Edits to an antibody Fv against Gem-associated protein 7

Target, Gem-associated protein 7 from Mucorineae: MNAAERQLRERYLDLWLQATQDKPHMTFYMHGHTQVKGVFCSTDSENNRFRVDQLASPLGLYERVTLRGTDIDRIEYSLKKE

Starting Fv, with its heavy (HC) and light (LC) chains each numbered sequentially: VH: QVQLTESGPGLVAPSQSLSITCTVSGFSLTSSNIHWVRQPPGKGLEWLVVIYGPGVKVYNSALKSRLSISKDNSKSQVFLKMNSLQTDDTAMYYCARSNTMDYWGQGTTLTVSS VL: DIELTQSPATLSVTPGDSVSLSCRASQSVNNYLHWYQQKSHESPRLLIKYASTLESGIPSRFSGSGSGTDFTLSINSVETEDFGMYFCQQVNSFPITFGGGTKLEIK

Structure prediction before any mutation:
Amino acid sequence: MNAAERQLRERYLDLWLQATQDKPHMTFYMHGHTQVKGVFCSTDSENNRFRVDQLASPLGLYERVTLRGTDIDRIEYSLKKE
Amino acid sequence: QVQLTESGPGLVAPSQSLSITCTVSGFSLTSSNIHWVRQPPGKGLEWLVVIYGPGVKVYNSALKSRLSISKDNSKSQVFLKMNSLQTDDTAMYYCARSNTMDYWGQGTTLTVSS
Amino acid sequence: DIELTQSPATLSVTPGDSVSLSCRASQSVNNYLHWYQQKSHESPRLLIKYASTLESGIPSRFSGSGSGTDFTLSINSVETEDFGMYFCQQVNSFPITFGGGTKLEIK
Repeated sequence: MNAAERQLRERYLDLWLQATQDKPHMTFYMHGHTQVKGVFCSTDSENNRFRVDQLASPLGLYERVTLRGTDIDRIEYSLKKE
Repeated sequence: QVQLTESGPGLVAPSQSLSITCTVSGFSLTSSNIHWVRQPPGKGLEWLVVIYGPGVKVYNSALKSRLSISKDNSKSQVFLKMNSLQTDDTAMYYCARSNTMDYWGQGTTLTVSS
Repeated sequence: DIELTQSPATLSVTPGDSVSLSCRASQSVNNYLHWYQQKSHESPRLLIKYASTLESGIPSRFSGSGSGTDFTLSINSVETEDFGMYFCQQVNSFPITFGGGTKLEIK
């Protein structure tokens, strides 16, 4: 791994470490066009799994879930300073 | 027997705030979800917000800046507040139970007029 | 937002006719679509849930079909109490959305 690739990897890991600290609300766009919302808790270094609390969907609320990264098409959340 | 009943002020001036109450019976708010839906006269239905049993809330993002939902489980009441009312907020306001919305209240009319 | 387009806007029929009402989604909602009836000055009434499951207490002349983007509510042999508005609703994604409705009226 060259120095440029190492720097990008470190910035990427710092992003997720900050998100793990902030516990932001996220919107997950799931395979099959389902949209769900919850509180991001953690992910692994390869983003294979996402720990999410209070996952809200139109079909119900789930207190604790682990989402598989391969089931997620896109994630949206706000980078807020408030 | 499941029952939902909305109550509100009826007539409100523009720029004022709406406060409406959904009173429920025959089930517990701690284990049920309550939705608010409105219907302008002669028009279709618009979903506003849900509050889940544990108190988690999801708002329609188009209205989120003006909406607030809360509840009192011991009084079996759900409260909807909407700020900065305009004439196009004139509608029938319904509360409905569960994600299938199988039970609806009779609705309460809000008119926003100067 | 998922847009639901209902057609026709108005359907004029004679009691005893059989009819079909269309609901089309702007993107797939799988089977997470419900149908409601609303008579004048009344609250909506759930008829069909999850595209095809008849709600308890609803007459068997009502049925639902479809999946993905194209859905149909069918009424076999319309009765006089069936006249009113019919709405579809998707519960696949936030925000929950409703169709614009089909008015079923006496010819």

Every structure and binding outcome described here was computed, and none was measured.

Trial 1 applied HC N99→S/LC N92→Y to the reference, the best design so far and initially the starting Fv. HC N99 lay against target L59 and hydrogen-bonded to its backbone, while LC N92 grazed target T34 and P58. Predicted recognition of the target was intact, and the reference stood. HC S99 lacked the hydrogen bond, but LC Y92 met target T34 and bonded to the G32 backbone, and LC S93 and F94 gained bonds to target Q35. Gains and losses may have cancelled.

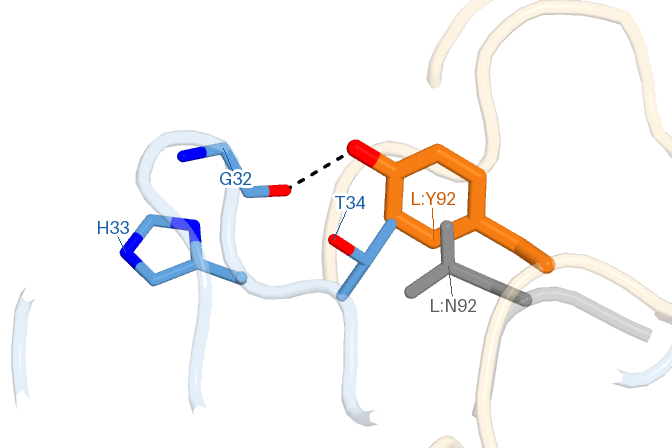
LC N92→Y beside target G32, H33 and T34, with the old side chain gray, the new one orange and the target blue. Here and below, any dashes link polar atoms that lie close in one sampled model; some don't hold up in repeat predictions, and the text doesn't count them.

Trial 2 tested HC Y52→M/LC S93→V. HC Y52 rested on target A56, G60 and L61 and bonded to the S57 backbone; LC S93 bonded to the backbone of target H33. The binder ended up with worse predicted binding, and the pair was dropped. No reliable pose emerged, but flexible methionine may replace a flat ring poorly, and valine has no hydroxyl.

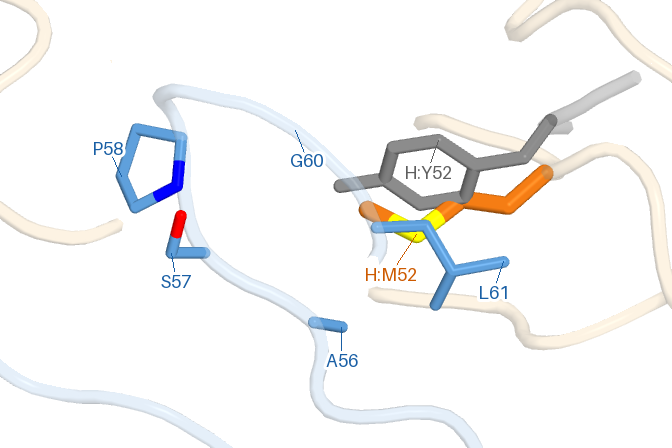
HC Y52→M among target A56, S57, G60 and L61.

Trial 3 introduced LC N92→P/LC F94→M. LC N92 skirted target T34 and P58, whereas LC F94 covered target A56, S57 and P58. Modelling indicated impaired binding, and neither edit was kept. The new contacts were uncertain. Proline may have distorted the binder's loop, or the ring against target P58 may have been missed.

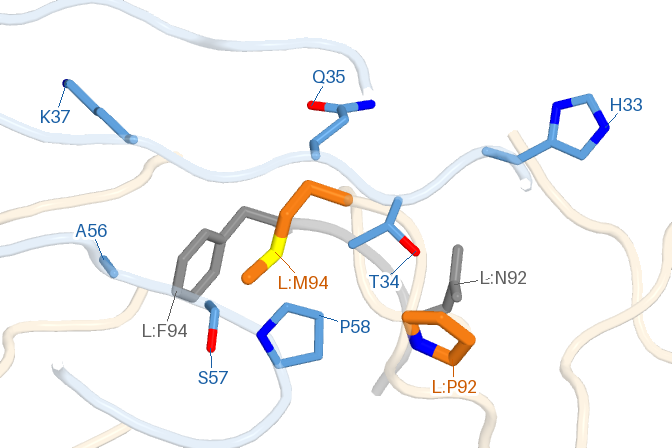
LC N92→P/LC F94→M near target T34, A56, S57 and P58.

Trial 4, HC Y52→A/LC N30→T, changed the ring over target A56, G60 and L61 and an LC residue without steady contact. When these edits entered the reference, predicted binding weakened, so they were discarded. The complex could not be placed reliably, but alanine probably left the ring's space unfilled.

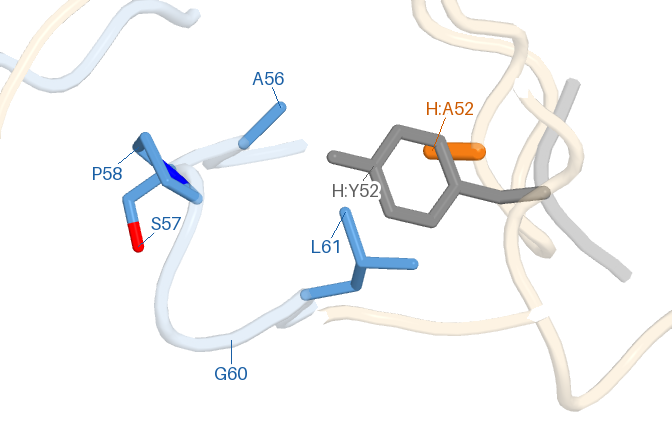
HC Y52→A facing target A56, S57, G60 and L61.

Trial 5, HC Y52→F/LC S28→A, removed the hydroxyl from the tyrosine bonded to target S57 and altered a serine with no lasting contact. Predicted affinity held, and the reference was unchanged. HC F52 lost the bond but still covered target A56, G60 and L61, suggesting that the ring mattered more than its hydroxyl.

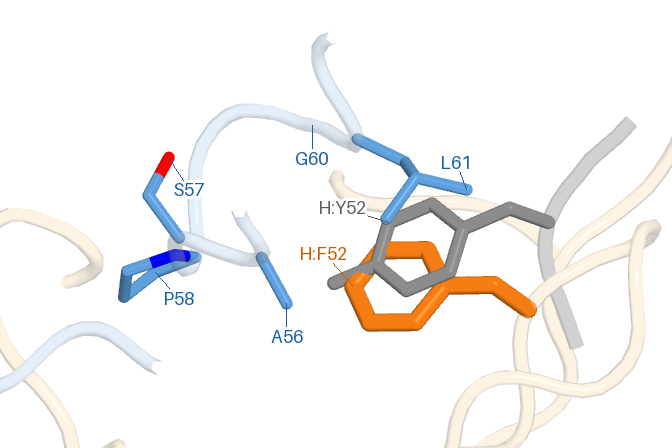
HC Y52→F with target A56, S57, G60 and L61.

Trial 6 combined LC N30→T/LC N92→Y, at one position without steady contact and another brushing target T34 and P58. The modelled interface was plausibly as stable as before, and the reference remained. LC Y92 again reached target G32 and T34, and LC S93 bonded to the backbone of target Q35. Why these additions brought no gain was unclear.

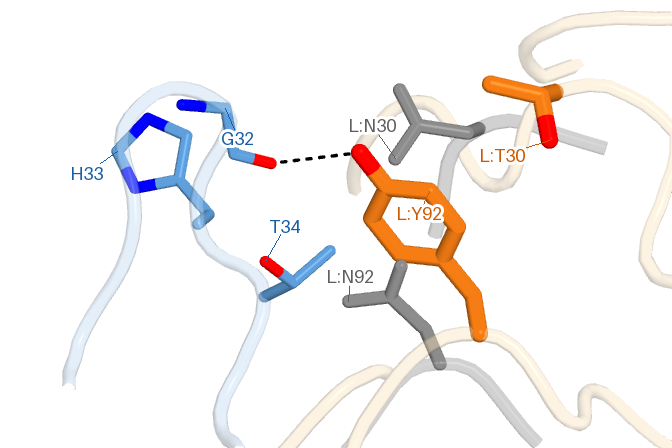
LC N30→T/LC N92→Y with target G32, H33 and T34.

Trial 7 made LC V91→F/LC F94→P. LC V91 lightly touched target P58 and L59, and LC F94 lay over target A56, S57 and P58. In this variant, predicted recognition was poorer, and it was set aside. With no dependable pose, crowding by LC F91 and loss of the LC F94 ring were both possible causes.

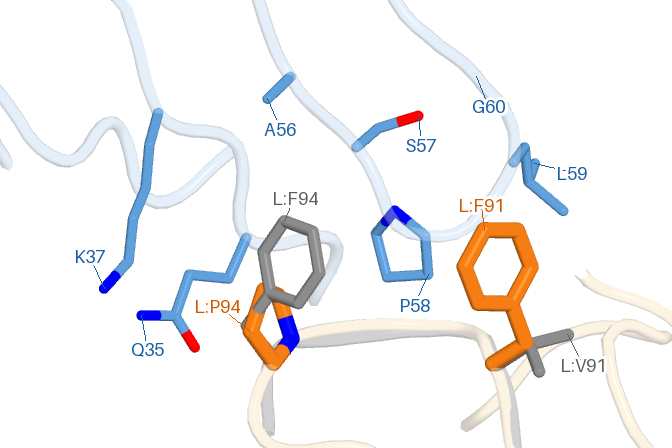
LC V91→F/LC F94→P laid onto the reference pose, near target A56, S57, P58 and L59.

Trial 8, HC N99→D/LC S93→H, replaced residues bonded to the backbones of target L59 and H33, respectively. The binder was predicted to bind about as well as before, and the reference stood. Both bonds disappeared, while HC D99 stayed against target L59 and LC H93 met target T34. Neither bond appeared essential.

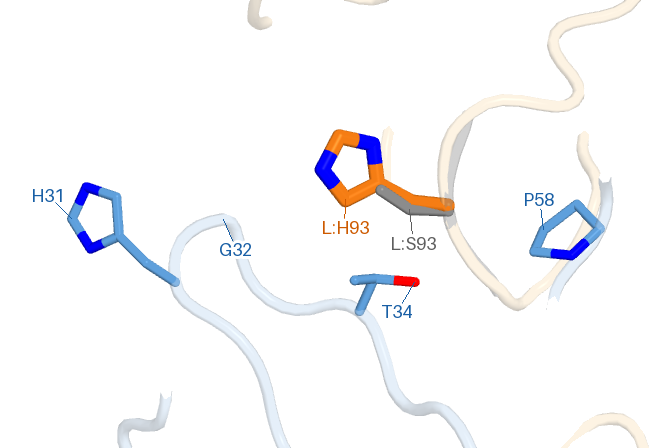
LC S93→H near target H31, G32, T34 and P58, with the old binder laid onto the new pose.

Trial 9, HC Y52→R/LC F94→M, exchanged both rings flanking the target stretch from A56 to L61. The computed result was impaired binding, and the edits were rejected. No trustworthy contacts were obtained. Flexible side chains, one of them charged, probably suited this largely nonpolar surface less well.

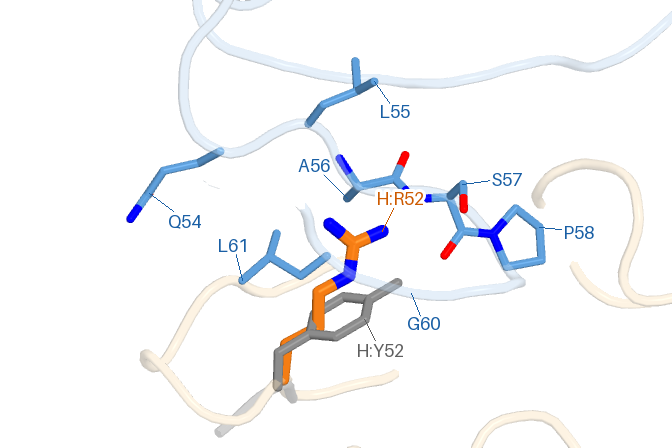
HC Y52→R laid onto the reference pose, beside target A56, S57, G60 and L61.

Trial 10 tested HC V58→F/LC Y32→H, where valine touched target K37 and tyrosine touched target L59. With these edits introduced, predicted binding improved, and the variant became the reference. HC F58 spread across target Q35, V36, K37 and A56, while LC H32 remained on target L59. HC V56 gained target K37 and A56, HC N99 shifted its bond from target L59 to S57, and LC S93 lost its bond to target H33. Broader coverage of the target's strands was a likely reason, although neither edit was isolated.

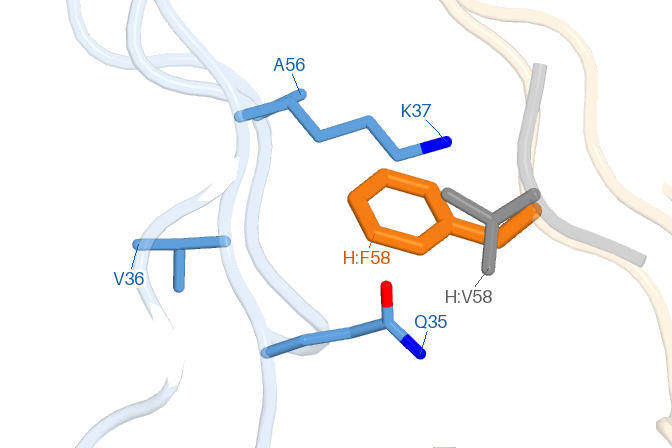
HC V58→F against target Q35, V36, K37 and A56, with the old binder laid onto the new pose.

Trial 11 applied HC Y52→R/LC F94→H. HC Y52 retained its original contacts, and LC F94 now lay on target S57 and P58, its backbone bonded to target T34. Predicted affinity decreased sharply, and the pair was dropped. The pose was unresolved, but burying more polar groups at these sites may have been costly.

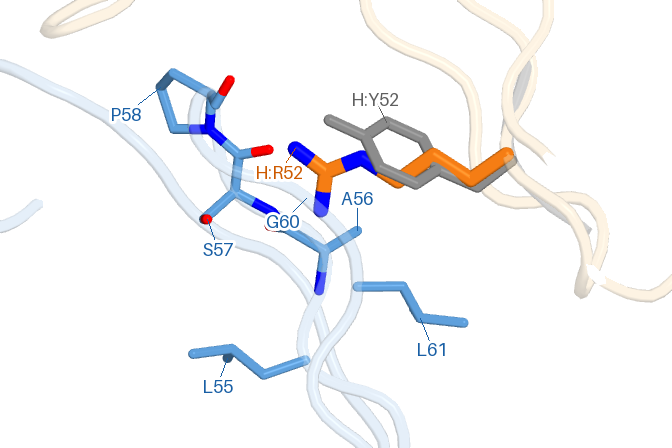
HC Y52→R laid onto the reference pose, near target L55, A56, S57 and L61.

Trial 12 made HC P54→G/HC F58→A. The proline contacted target Q54 and L61, and the phenylalanine spanned target Q35 to K37 and A56. The modelled interface was plausibly far less stable, so the reference was retained. No pose was credible. Both edits removed nonpolar surface, and glycine may also have loosened the binder's loop.

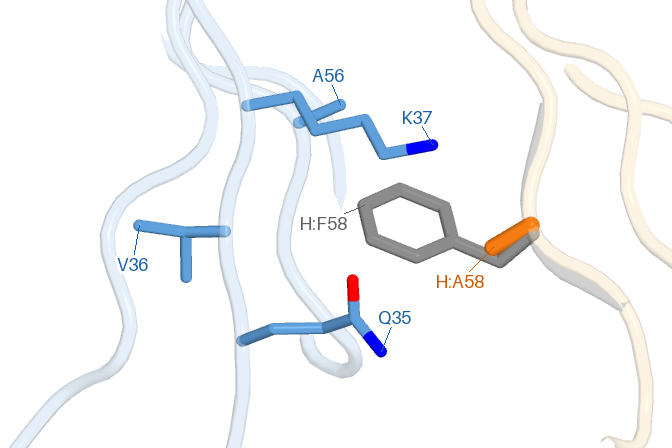
HC F58→A laid onto the reference pose, beside target Q35, V36, K37 and A56.

Trial 13, HC Y52→F/LC F94→W, changed the ring on target A56, G60 and L61 and the ring on target S57 and P58. Predicted recognition was better, and this variant became the reference. HC F52 kept its packing without the bond to target S57. LC W94 preserved the earlier contacts, leaned on target Q35 and bonded to its backbone, while HC N99 traded target P58 for G60. Because HC Y52→F had appeared neutral in trial 5, tryptophan's larger ring and NH donor probably supplied the gain.

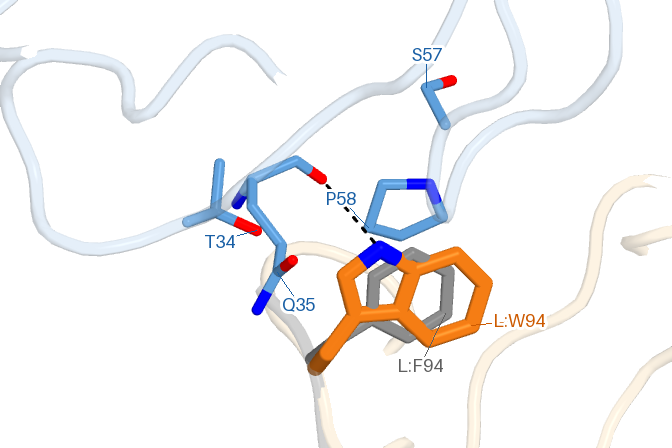
LC F94→W with target T34, Q35, S57 and P58.

Trial 14 introduced HC F52→N/LC H32→M, replacing the ring on target A56, G60 and L61 and the histidine on target L59. The binder ended up far worse in predicted binding, and both edits were discarded. Its placement was uncertain, but the result fitted the earlier losses whenever HC position 52 lacked an aromatic ring.

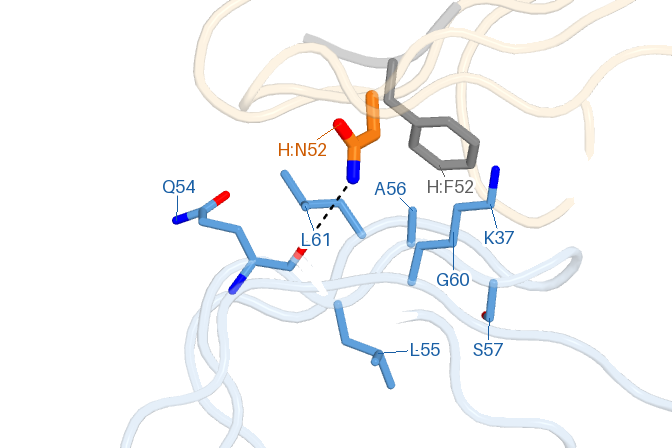
HC F52→N among target A56, S57, G60 and L61.

Trial 15, HC F58→V/LC H32→Y, restored two starting residues at sites contacting target Q35 to K37, A56 and L59. Modelling indicated impaired binding, and the reversal was rejected. HC V58 reached only target K37, and LC Y32 still met target L59. HC V56 moved from target K37 and A56 to Q54 and L61. This supported the trial 10 pair, probably through strand coverage, without separating its edits.

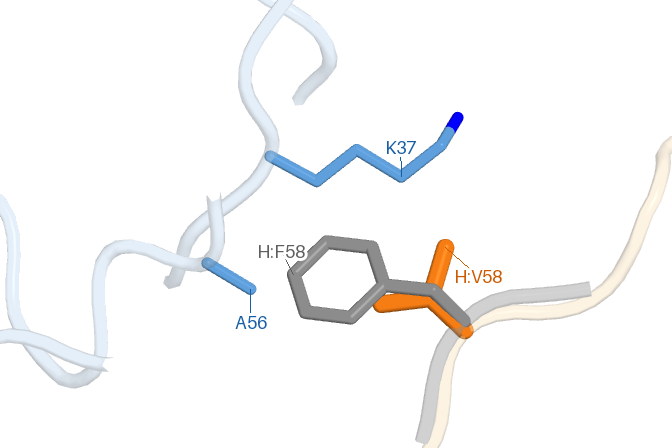
HC F58→V near target K37 and A56, with the old binder laid onto the new pose.

Trial 16 tested HC N99→L/LC N92→M. HC N99 touched target L59 and G60 and bonded to the L59 backbone; LC N92 grazed target T34 and P58. Once these edits were introduced, predicted binding weakened, and the reference stood. HC L99 kept the packing without the bond, and LC M92 remained marginal. Serine and aspartate had lost that bond without evident penalty, so leucine's nonpolar bulk beside the target backbone, or the methionine, may have been responsible.

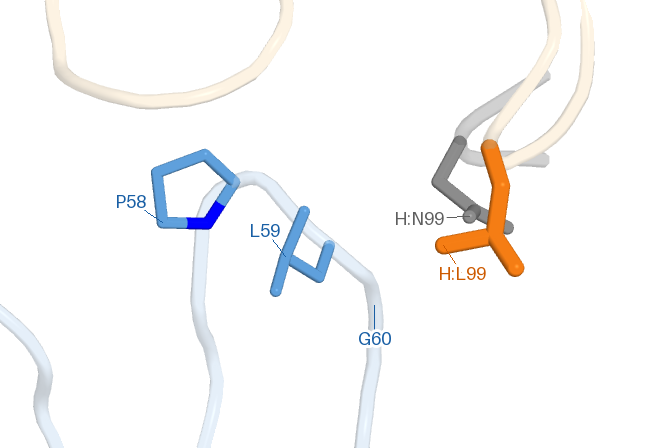
HC N99→L beside target P58, L59 and G60.

Trial 17 applied HC N33→S/HC V56→F. The asparagine brushed target G60 and L61, and the valine lay on target K37 and A56. Predicted affinity increased, and the variant became the reference. HC S33 made no steady contact, whereas HC F56 kept the valine's partners and added target H25, G38 and Q54. Wider packing across the strands was the likely cause, though the serine may have contributed.

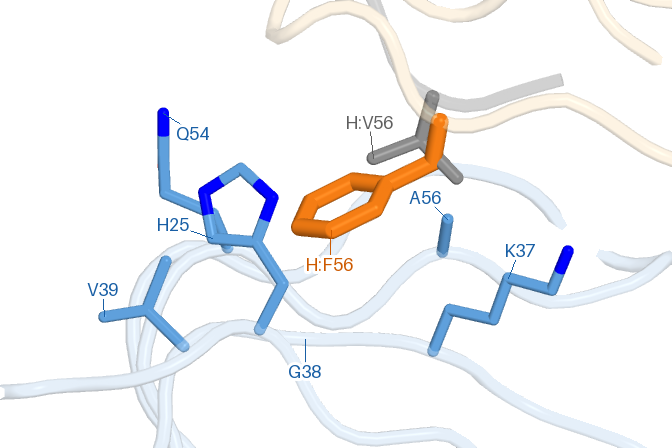
HC V56→F against target H25, K37, G38, Q54 and A56.

The best design overall was that of trial 17: VH: QVQLTESGPGLVAPSQSLSITCTVSGFSLTSSSIHWVRQPPGKGLEWLVVIFGPGFKFYNSALKSRLSISKDNSKSQVFLKMNSLQTDDTAMYYCARSNTMDYWGQGTTLTVSS VL: DIELTQSPATLSVTPGDSVSLSCRASQSVNNHLHWYQQKSHESPRLLIKYASTLESGIPSRFSGSGSGTDFTLSINSVETEDFGMYFCQQVNSWPITFGGGTKLEIK

It carried HC N33→S/Y52→F/V56→F/V58→F and LC Y32→H/F94→W. Its predicted binding was far better than that of the starting Fv, with moderate confidence in the modelled interface.

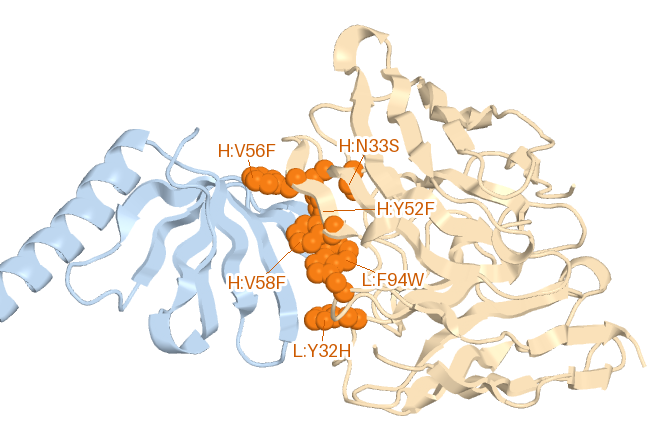
The final complex, with the target pale blue, the binder pale orange and side chains that differ from the start as orange spheres.

Overall, the predictions favored aromatic coverage of the target's strands and of its loop at P58 and L59. HC position 52 suited phenylalanine or tyrosine over target A56, G60 and L61. Phenylalanines at HC 56 and 58 covered the strand surface around target K37, and tryptophan at LC 94 combined packing on target P58 with a bond to the Q35 backbone. In support, HC P54 lay on target Q54 and L61, while LC H32 and a small polar residue at HC 99 met target L59.

The predictions disfavored variants with nonaromatic residues at HC 52, small residues at HC 58, leucine at HC 99, or methionine, proline or histidine at LC 94. Extra hydrogen bonds from LC 92 and 93 brought no evident benefit. Because every trial paired two edits, these preferences for individual positions remained inferences.